Client: My target is a Nudix hydrolase domain-containing protein from leotiomyceta: MMSTIQANTLSRPKYDKMSRMGTMGILVADGKVLLIHRRLKTRTIRIDGPPDSWSFPGGGLDEDETPEQAIVREMKEEIGLDVKIKTVGDEPVWGETDDFLEDDQWRCFFFVLELVDPEQKPKIMEPRKHVGLKWMEWKEMWAMISDDMAGKHKDDGSSERMRFFPSMKNMVGRYPKRSDPVCLEKRL

The starting design is a 67-residue minibinder: SELALFLNYYSKTLPGIERLARRRIQRAADEGRNEDGREERRIRAEAARYIRELLEDFAKRLRELLA

Predicted starting complex, target first:
Amino acid sequence: MMSTIQANTLSRPKYDKMSRMGTMGILVADGKVLLIHRRLKTRTIRIDGPPDSWSFPGGGLDEDETPEQAIVREMKEEIGLDVKIKTVGDEPVWGETDDFLEDDQWRCFFFVLELVDPEQKPKIMEPRKHVGLKWMEWKEMWAMISDDMAGKHKDDGSSERMRFFPSMKNMVGRYPKRSDPVCLEKRL
Amino acid sequence: SELALFLNYYSKTLPGIERLARRRIQRAADEGRNEDGREERRIRAEAARYIRELLEDFAKRLRELLA
């Protein structure tokens, strides 16, 4: 058990102990990507009211997990989907961000994902943590995140304002050329 | 602009690593794991390597953005 995980861990020396490790899954189906709406964390953990922010599904690593193992597990746990990682440009990791979350430094690994069986339908498996799912076109999502970061919100009294989790904003900042959805097929 | 967002990402990330290193050094001292300075030296070396990797990544990504 430890030997197989340890060998994989040792093959990634640039991912040292300065950061906790997390994952984000870019699930592509029918020309769109899946976002999940995170519930605002409160002291009483109430399951009512509007959620706080949108992100790709994902989470932290369990003990002795690789990031690749973690994202596959998280997709099953959070939305009930069996997925496989799509290599883009011969690399399984699509992108990385450095995030400050929960008073700590996180290195978030992004993966492009495909459904193992395209007939699968996502559903919220952890309603205490998540309150919604949304399929979006890549360009639309990217534009909304960029506007959020630039403060270009249309404040017209609309009740439907998407706020994005820090990893999403950091993705847009680190990889500006990836506003083009071809980035999900080819390394940019 | 794309450049402004790009620069903003790295301007936050690099100081974040320095702050993290300071916190971990203080924690080691508080827990009695740094009496000869060995743990502090290890943490600083790891932070320096992390920062070098981020700067190399910054330079690579900046060249791509400006190309």

Where does it sit?

Consultant: Its two helices lie across a site running from the target's Lys17 and Met18, over strands carrying Asp98, Phe100, Gln105 and Arg107, to a mostly helical stretch from Asn170 to Ser179. Every structure and outcome here is a computed prediction, with no binding measurements behind it.

Client: What's the binding verdict on E46K in the first round?

Consultant: Indifferent: no real change is predicted, so the starting design remains the current lead. On the binder's second helix, Glu46 and Lys46 both rest against the target's Met18. That uncharged neighbor probably cares little about the charge reversal.

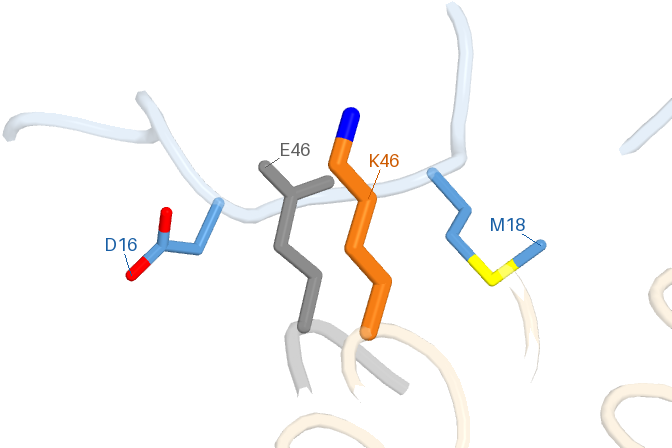
E46K beside the target's Asp16 and Met18, with the old side chain gray, the new one orange and target residues blue. Only one of the repeated predictions is pictured each time, with dashes for its possible hydrogen bonds; only those that persist from model to model count as bonds in the text.

Client: Could you help me understand how Y9F affects recognition of the target?

Consultant: Predicted recognition suffers, and we drop the change. Tyr9, on the first helix, hydrogen-bonds to the target's Asp98, backbone included, and packs against Asn170, Gly173 and Arg174. Phenylalanine keeps the ring but lacks the hydroxyl, and the variant has no reliable placement, suggesting that those bonds anchor the binder.

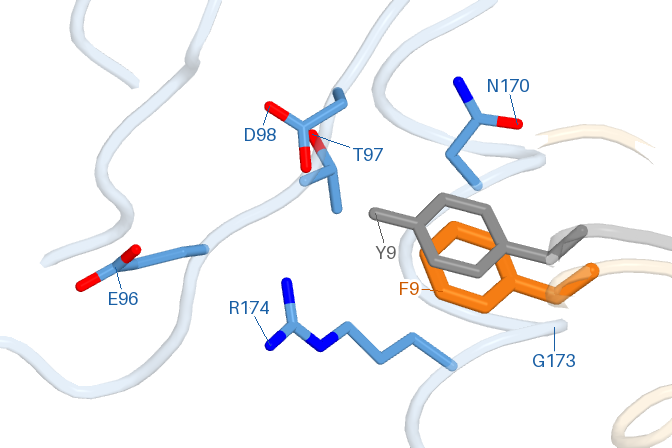
Y9F with the target's Asp98, Asn170, Gly173 and Arg174.

Client: Would A21S bind better or worse than the current lead?

Consultant: Neither; it is modelled as about the same and isn't kept. Alanine and serine at this first-helix position both just graze the target's Met18, so the added hydroxyl seems to have little to offer.

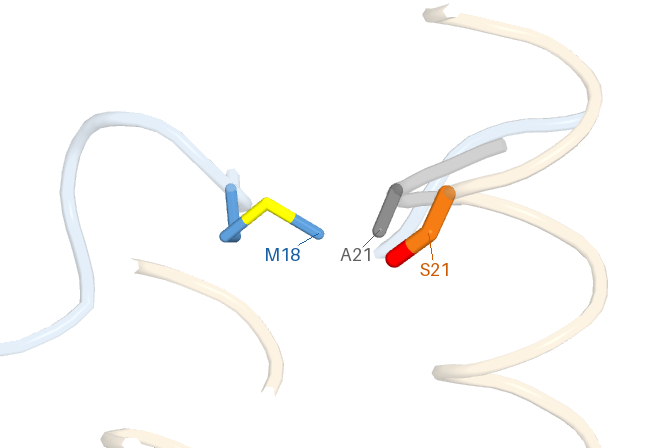
A21S near the target's Met18.

Client: True or false: E46P with Y50E would outperform the current lead.

Consultant: False, they tie in the prediction, and the lead stands. Pro46 hardly reaches the target's Met18. Tyr50, a turn along the helix, loses its hydrogen bonds to the target's Ser19, Asp98 and Arg107. Glu50 still touches Met18 and forms a salt bridge with Arg107, but sits near the like-charged Asp98. The new bridge may offset the losses.

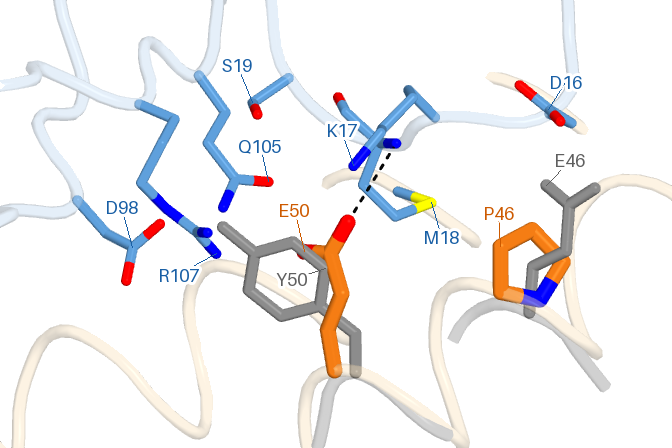
Y50E and E46P with the target's Met18, Ser19, Asp98 and Arg107.

Client: If we make E2K and T13V, do we lose affinity?

Consultant: No, we are predicted to gain it, and this becomes the current lead. At the start of the first helix, Lys2 keeps the packing on the target's Pro176 and adds a hydrogen bond to Ser179. Val13 lies against the target's Asp98, as the similarly shaped threonine does. The extra bond could explain the gain, but neither change is tested alone.

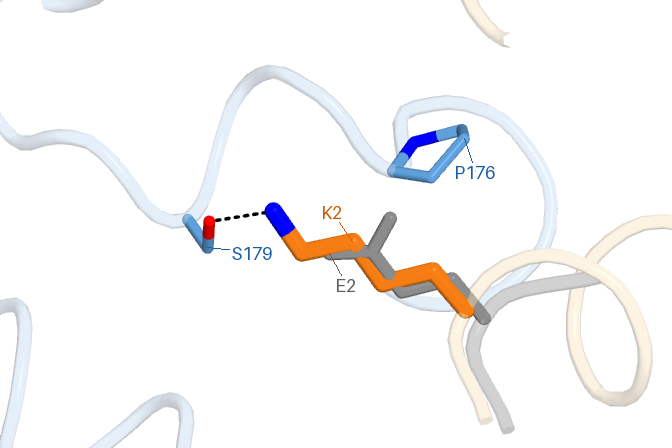
E2K with the target's Pro176 and Ser179.

Client: What's the verdict on L20P with Y50W?

Consultant: Unfavorable: much weaker predicted binding, so both are discarded. Leu20, on the first helix, packs on the target's Met18 and Gln105, whereas proline only brushes Met18 and Asp103 and tends to disrupt helices. Trp50 lies against the target's Lys14, Tyr15 and Gln105, without the hydrogen bonds Tyr50 makes to Asp98 and Gln105 in this lead. Either change could be responsible.

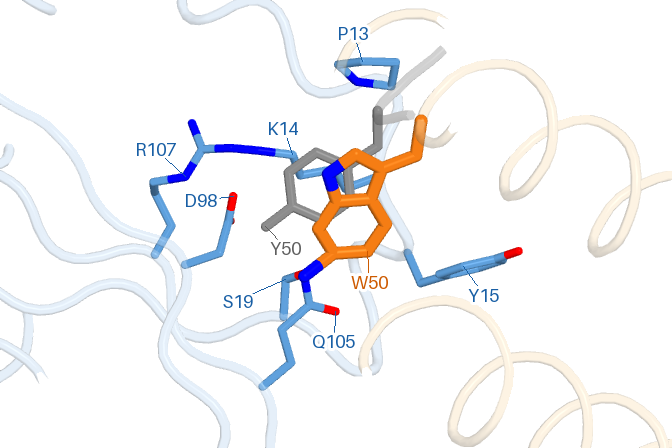
Y50W with the target's Lys14, Tyr15, Asp98 and Gln105.

Client: How does F6S affect recognition?

Consultant: It looks essentially the same in the model, and the lead keeps Phe6. That first-helix ring packs on the target's Pro176, while serine hydrogen-bonds to the backbone of Gly173 instead. The binder shifts and loses some second-helix contacts, so the tie may reflect a different but comparable fit.

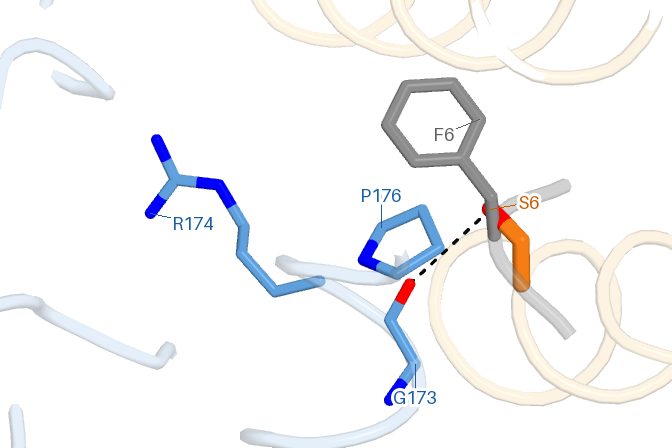
F6S with the target's Gly173, Arg174 and Pro176.

Client: Would K12R with E64D bind better or worse?

Consultant: Better, by prediction, and both enter the current lead. On the first helix, Lys12 scarcely meets the target's Asn170, but arginine hydrogen-bonds to it. Near the end of the second, Glu64 only skims the target's Lys177, while the shorter aspartate packs against it with a salt bridge and a backbone hydrogen bond. Two marginal contacts become definite ones, though the credit can't be divided.

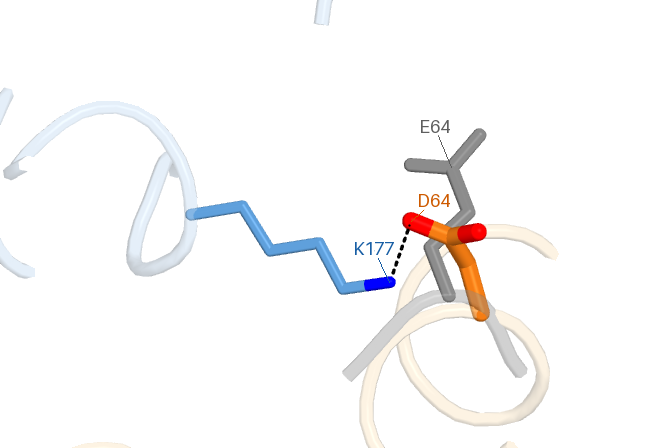
E64D with the target's Lys177.

Client: True or false: R24Y with R42M would outperform the current lead.

Consultant: False, it is expected to underperform badly, and we leave it behind. Arg24, on the first helix, hydrogen-bonds to the backbone of the target's Lys17 and Met18 and packs on Met18. Met42 would remove a like-charge pairing between the binder's Arg42 and that lysine, but the variant finds no dependable position. Losing the Arg24 bonds is a plausible cause, which a double change can't establish.

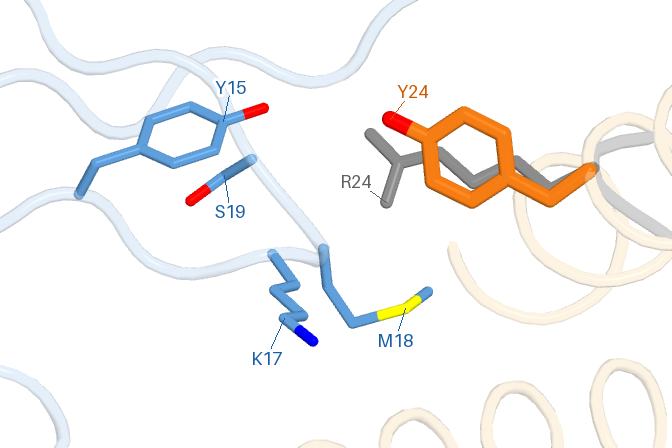
R24Y laid onto the earlier design's pose, with the target's Tyr15, Lys17, Met18 and Ser19.

Client: If we make L20I, do we lose affinity?

Consultant: No, computed affinity rises, giving a new lead. Leucine packs on the target's Met18 and Gln105; isoleucine packs on Phe100, Asp104 and Gln105. The binder's Arg24 also gains a salt bridge to Asp104, while losing its bond to Lys17. Branching nearer the backbone may suit the surface around Phe100 better.

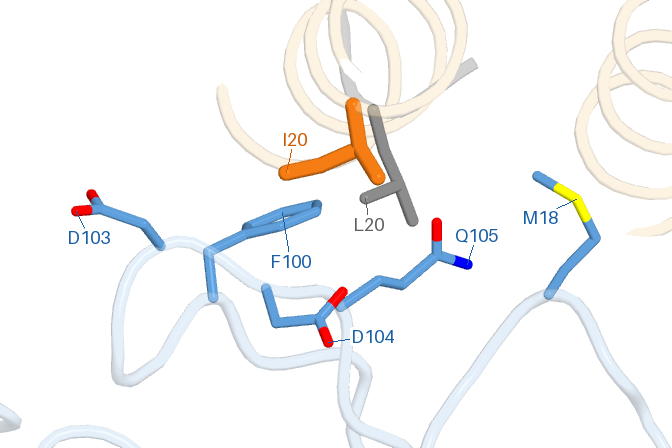
L20I with the target's Met18, Phe100, Asp104 and Gln105.

Client: What's the binding verdict on I43W?

Consultant: Favorable: stronger predicted binding, and Trp43 joins the current lead. From the second helix, Ile43 hardly reaches the target's Met18. Tryptophan packs on both Met18 and Lys17, and the binder's Glu46 now meets Lys17 too. The broad ring probably fills spare room against those long side chains.

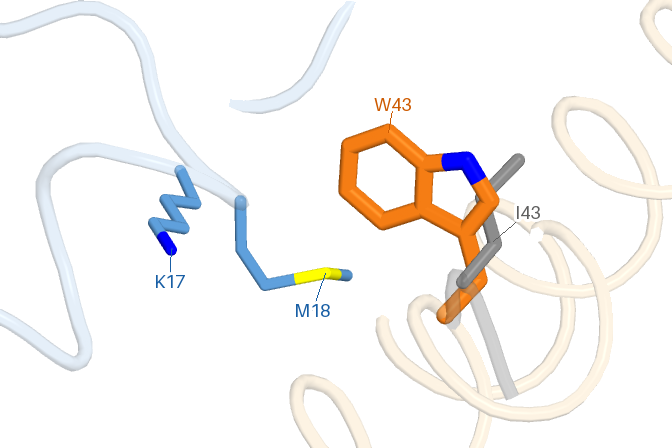
I43W with the target's Lys17 and Met18.

Client: Help me understand what Y9D with E46R does to recognition.

Consultant: Predicted recognition suffers greatly, with no trustworthy placement, so neither is kept. Asp9 gives up the ring and would bring negative charge toward the target's Asp98. Arg46 replaces a glutamate packed on the target's Lys17 and Met18. Since Y9F hurts by itself and E46K is tolerated, I suspect position 9, although Arg46 may contribute.

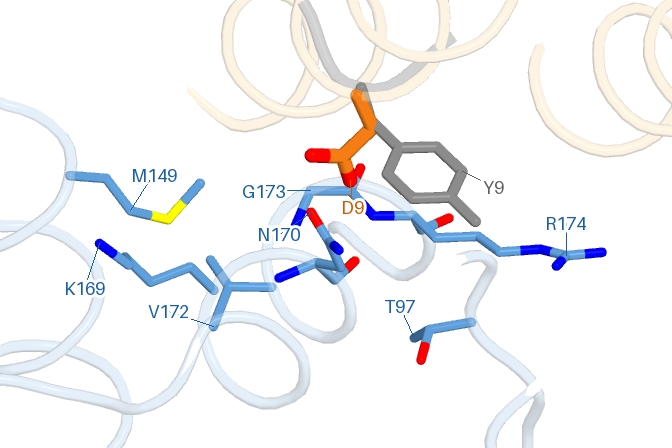
Y9D laid onto the earlier design's pose, with the target's Asn170, Gly173 and Arg174.

Client: Would E53F bind better or worse than the current lead?

Consultant: Neither; the prediction is about level, so Glu53 stays. This second-helix glutamate is only in glancing contact with the target's Arg107, whereas phenylalanine packs against it. The binder's Val13 and Ile17 also pick up the target's Phe100. The contacts don't explain why this brings no gain.

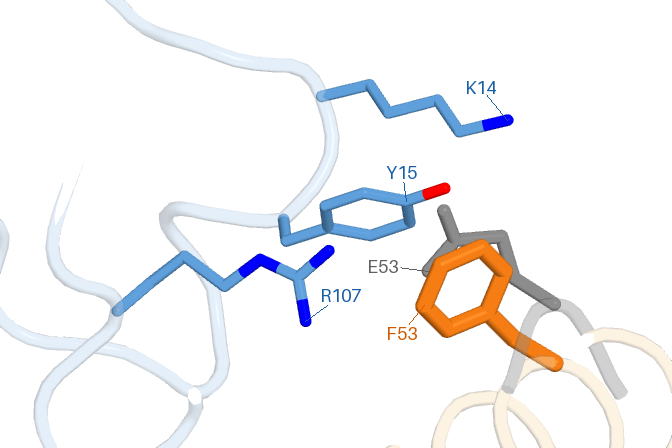
E53F with the target's Lys14, Tyr15 and Arg107.

Client: True or false: A21Y would outperform the current lead.

Consultant: False, it underperforms in the model and is set aside. Ala21 grazes the target's Met18, but tyrosine finds no lasting partner. The binder shifts, and its Tyr9 loses a hydrogen bond to Asp98, Arg23 its salt bridge to Asp103, and Trp43 its packing on Met18. With serine tolerated here, bulk is the likely problem.

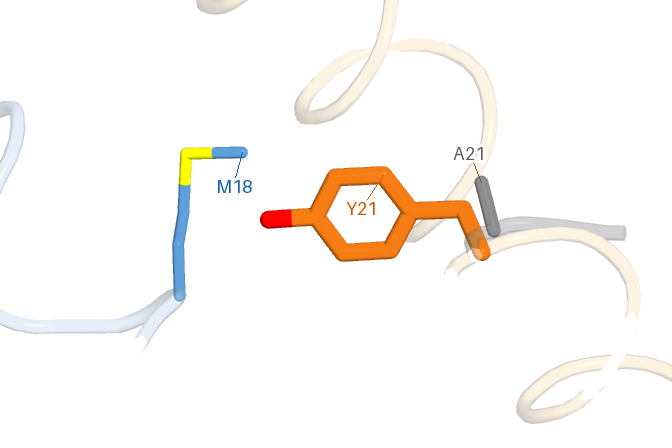
A21Y near the target's Met18.

Client: If we make R24M, do we lose affinity?

Consultant: Yes, predicted affinity falls sharply, and the lead keeps Arg24. In this lead, the arginine bonds to the backbone of the target's Lys17 and Met18, packs on Met18 and forms a salt bridge with Asp104. Methionine is long but has neither the charge nor the hydrogen-bond donors, and only brushes Met18. The binder's Ile17, Glu46 and Tyr50 lose packing too, suggesting that Arg24 holds this end in place.

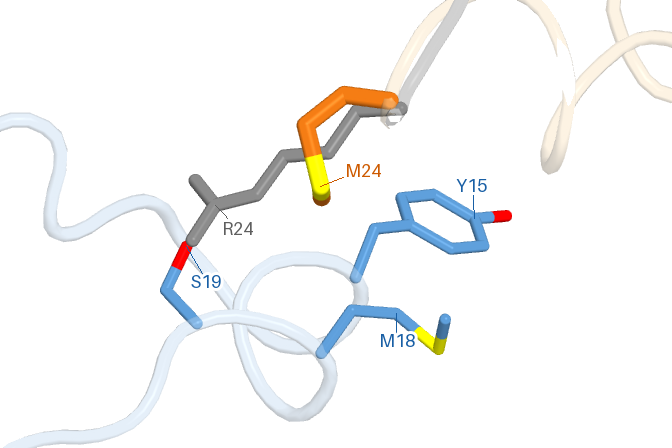
R24M with the old binder laid onto the new pose, beside the target's Tyr15, Met18 and Ser19.

Client: Which design comes out best overall?

Consultant: The one carrying E2K, K12R, T13V, L20I, I43W and E64D, which is predicted to bind far better than the start, with a confidently modelled interface: SKLALFLNYYSRVLPGIERIARRRIQRAADEGRNEDGREERRWRAEAARYIRELLEDFAKRLRDLLA

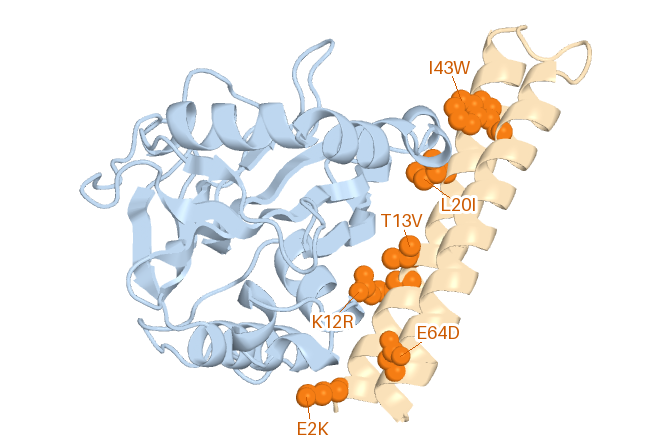
The final complex, with the target pale blue, the binder pale orange and side chains that differ from the start as orange spheres.

Client: So what does this target want from a binder?

Consultant: The predictions favor two anchors: Tyr9, with its hydroxyl available to the target's Asp98, and Arg24, bonding to the Lys17 and Met18 backbone and pairing with Asp104. Around them, they favor isoleucine at binder position 20, against the target's Phe100 and Gln105, and a large aromatic at 43, over Lys17 and Met18. Lys2, Arg12 and Asp64 add polar contacts to the target's Ser179, Asn170 and Lys177, though each is supported only as part of a paired change.

Binder positions 6, 46 and 53 look tolerant of the single changes tried, and Tyr50 can give way to glutamate, at least alongside Pro46. The predictions argue against replacing either anchor, putting bulk at 21, or combining Pro20 with Trp50.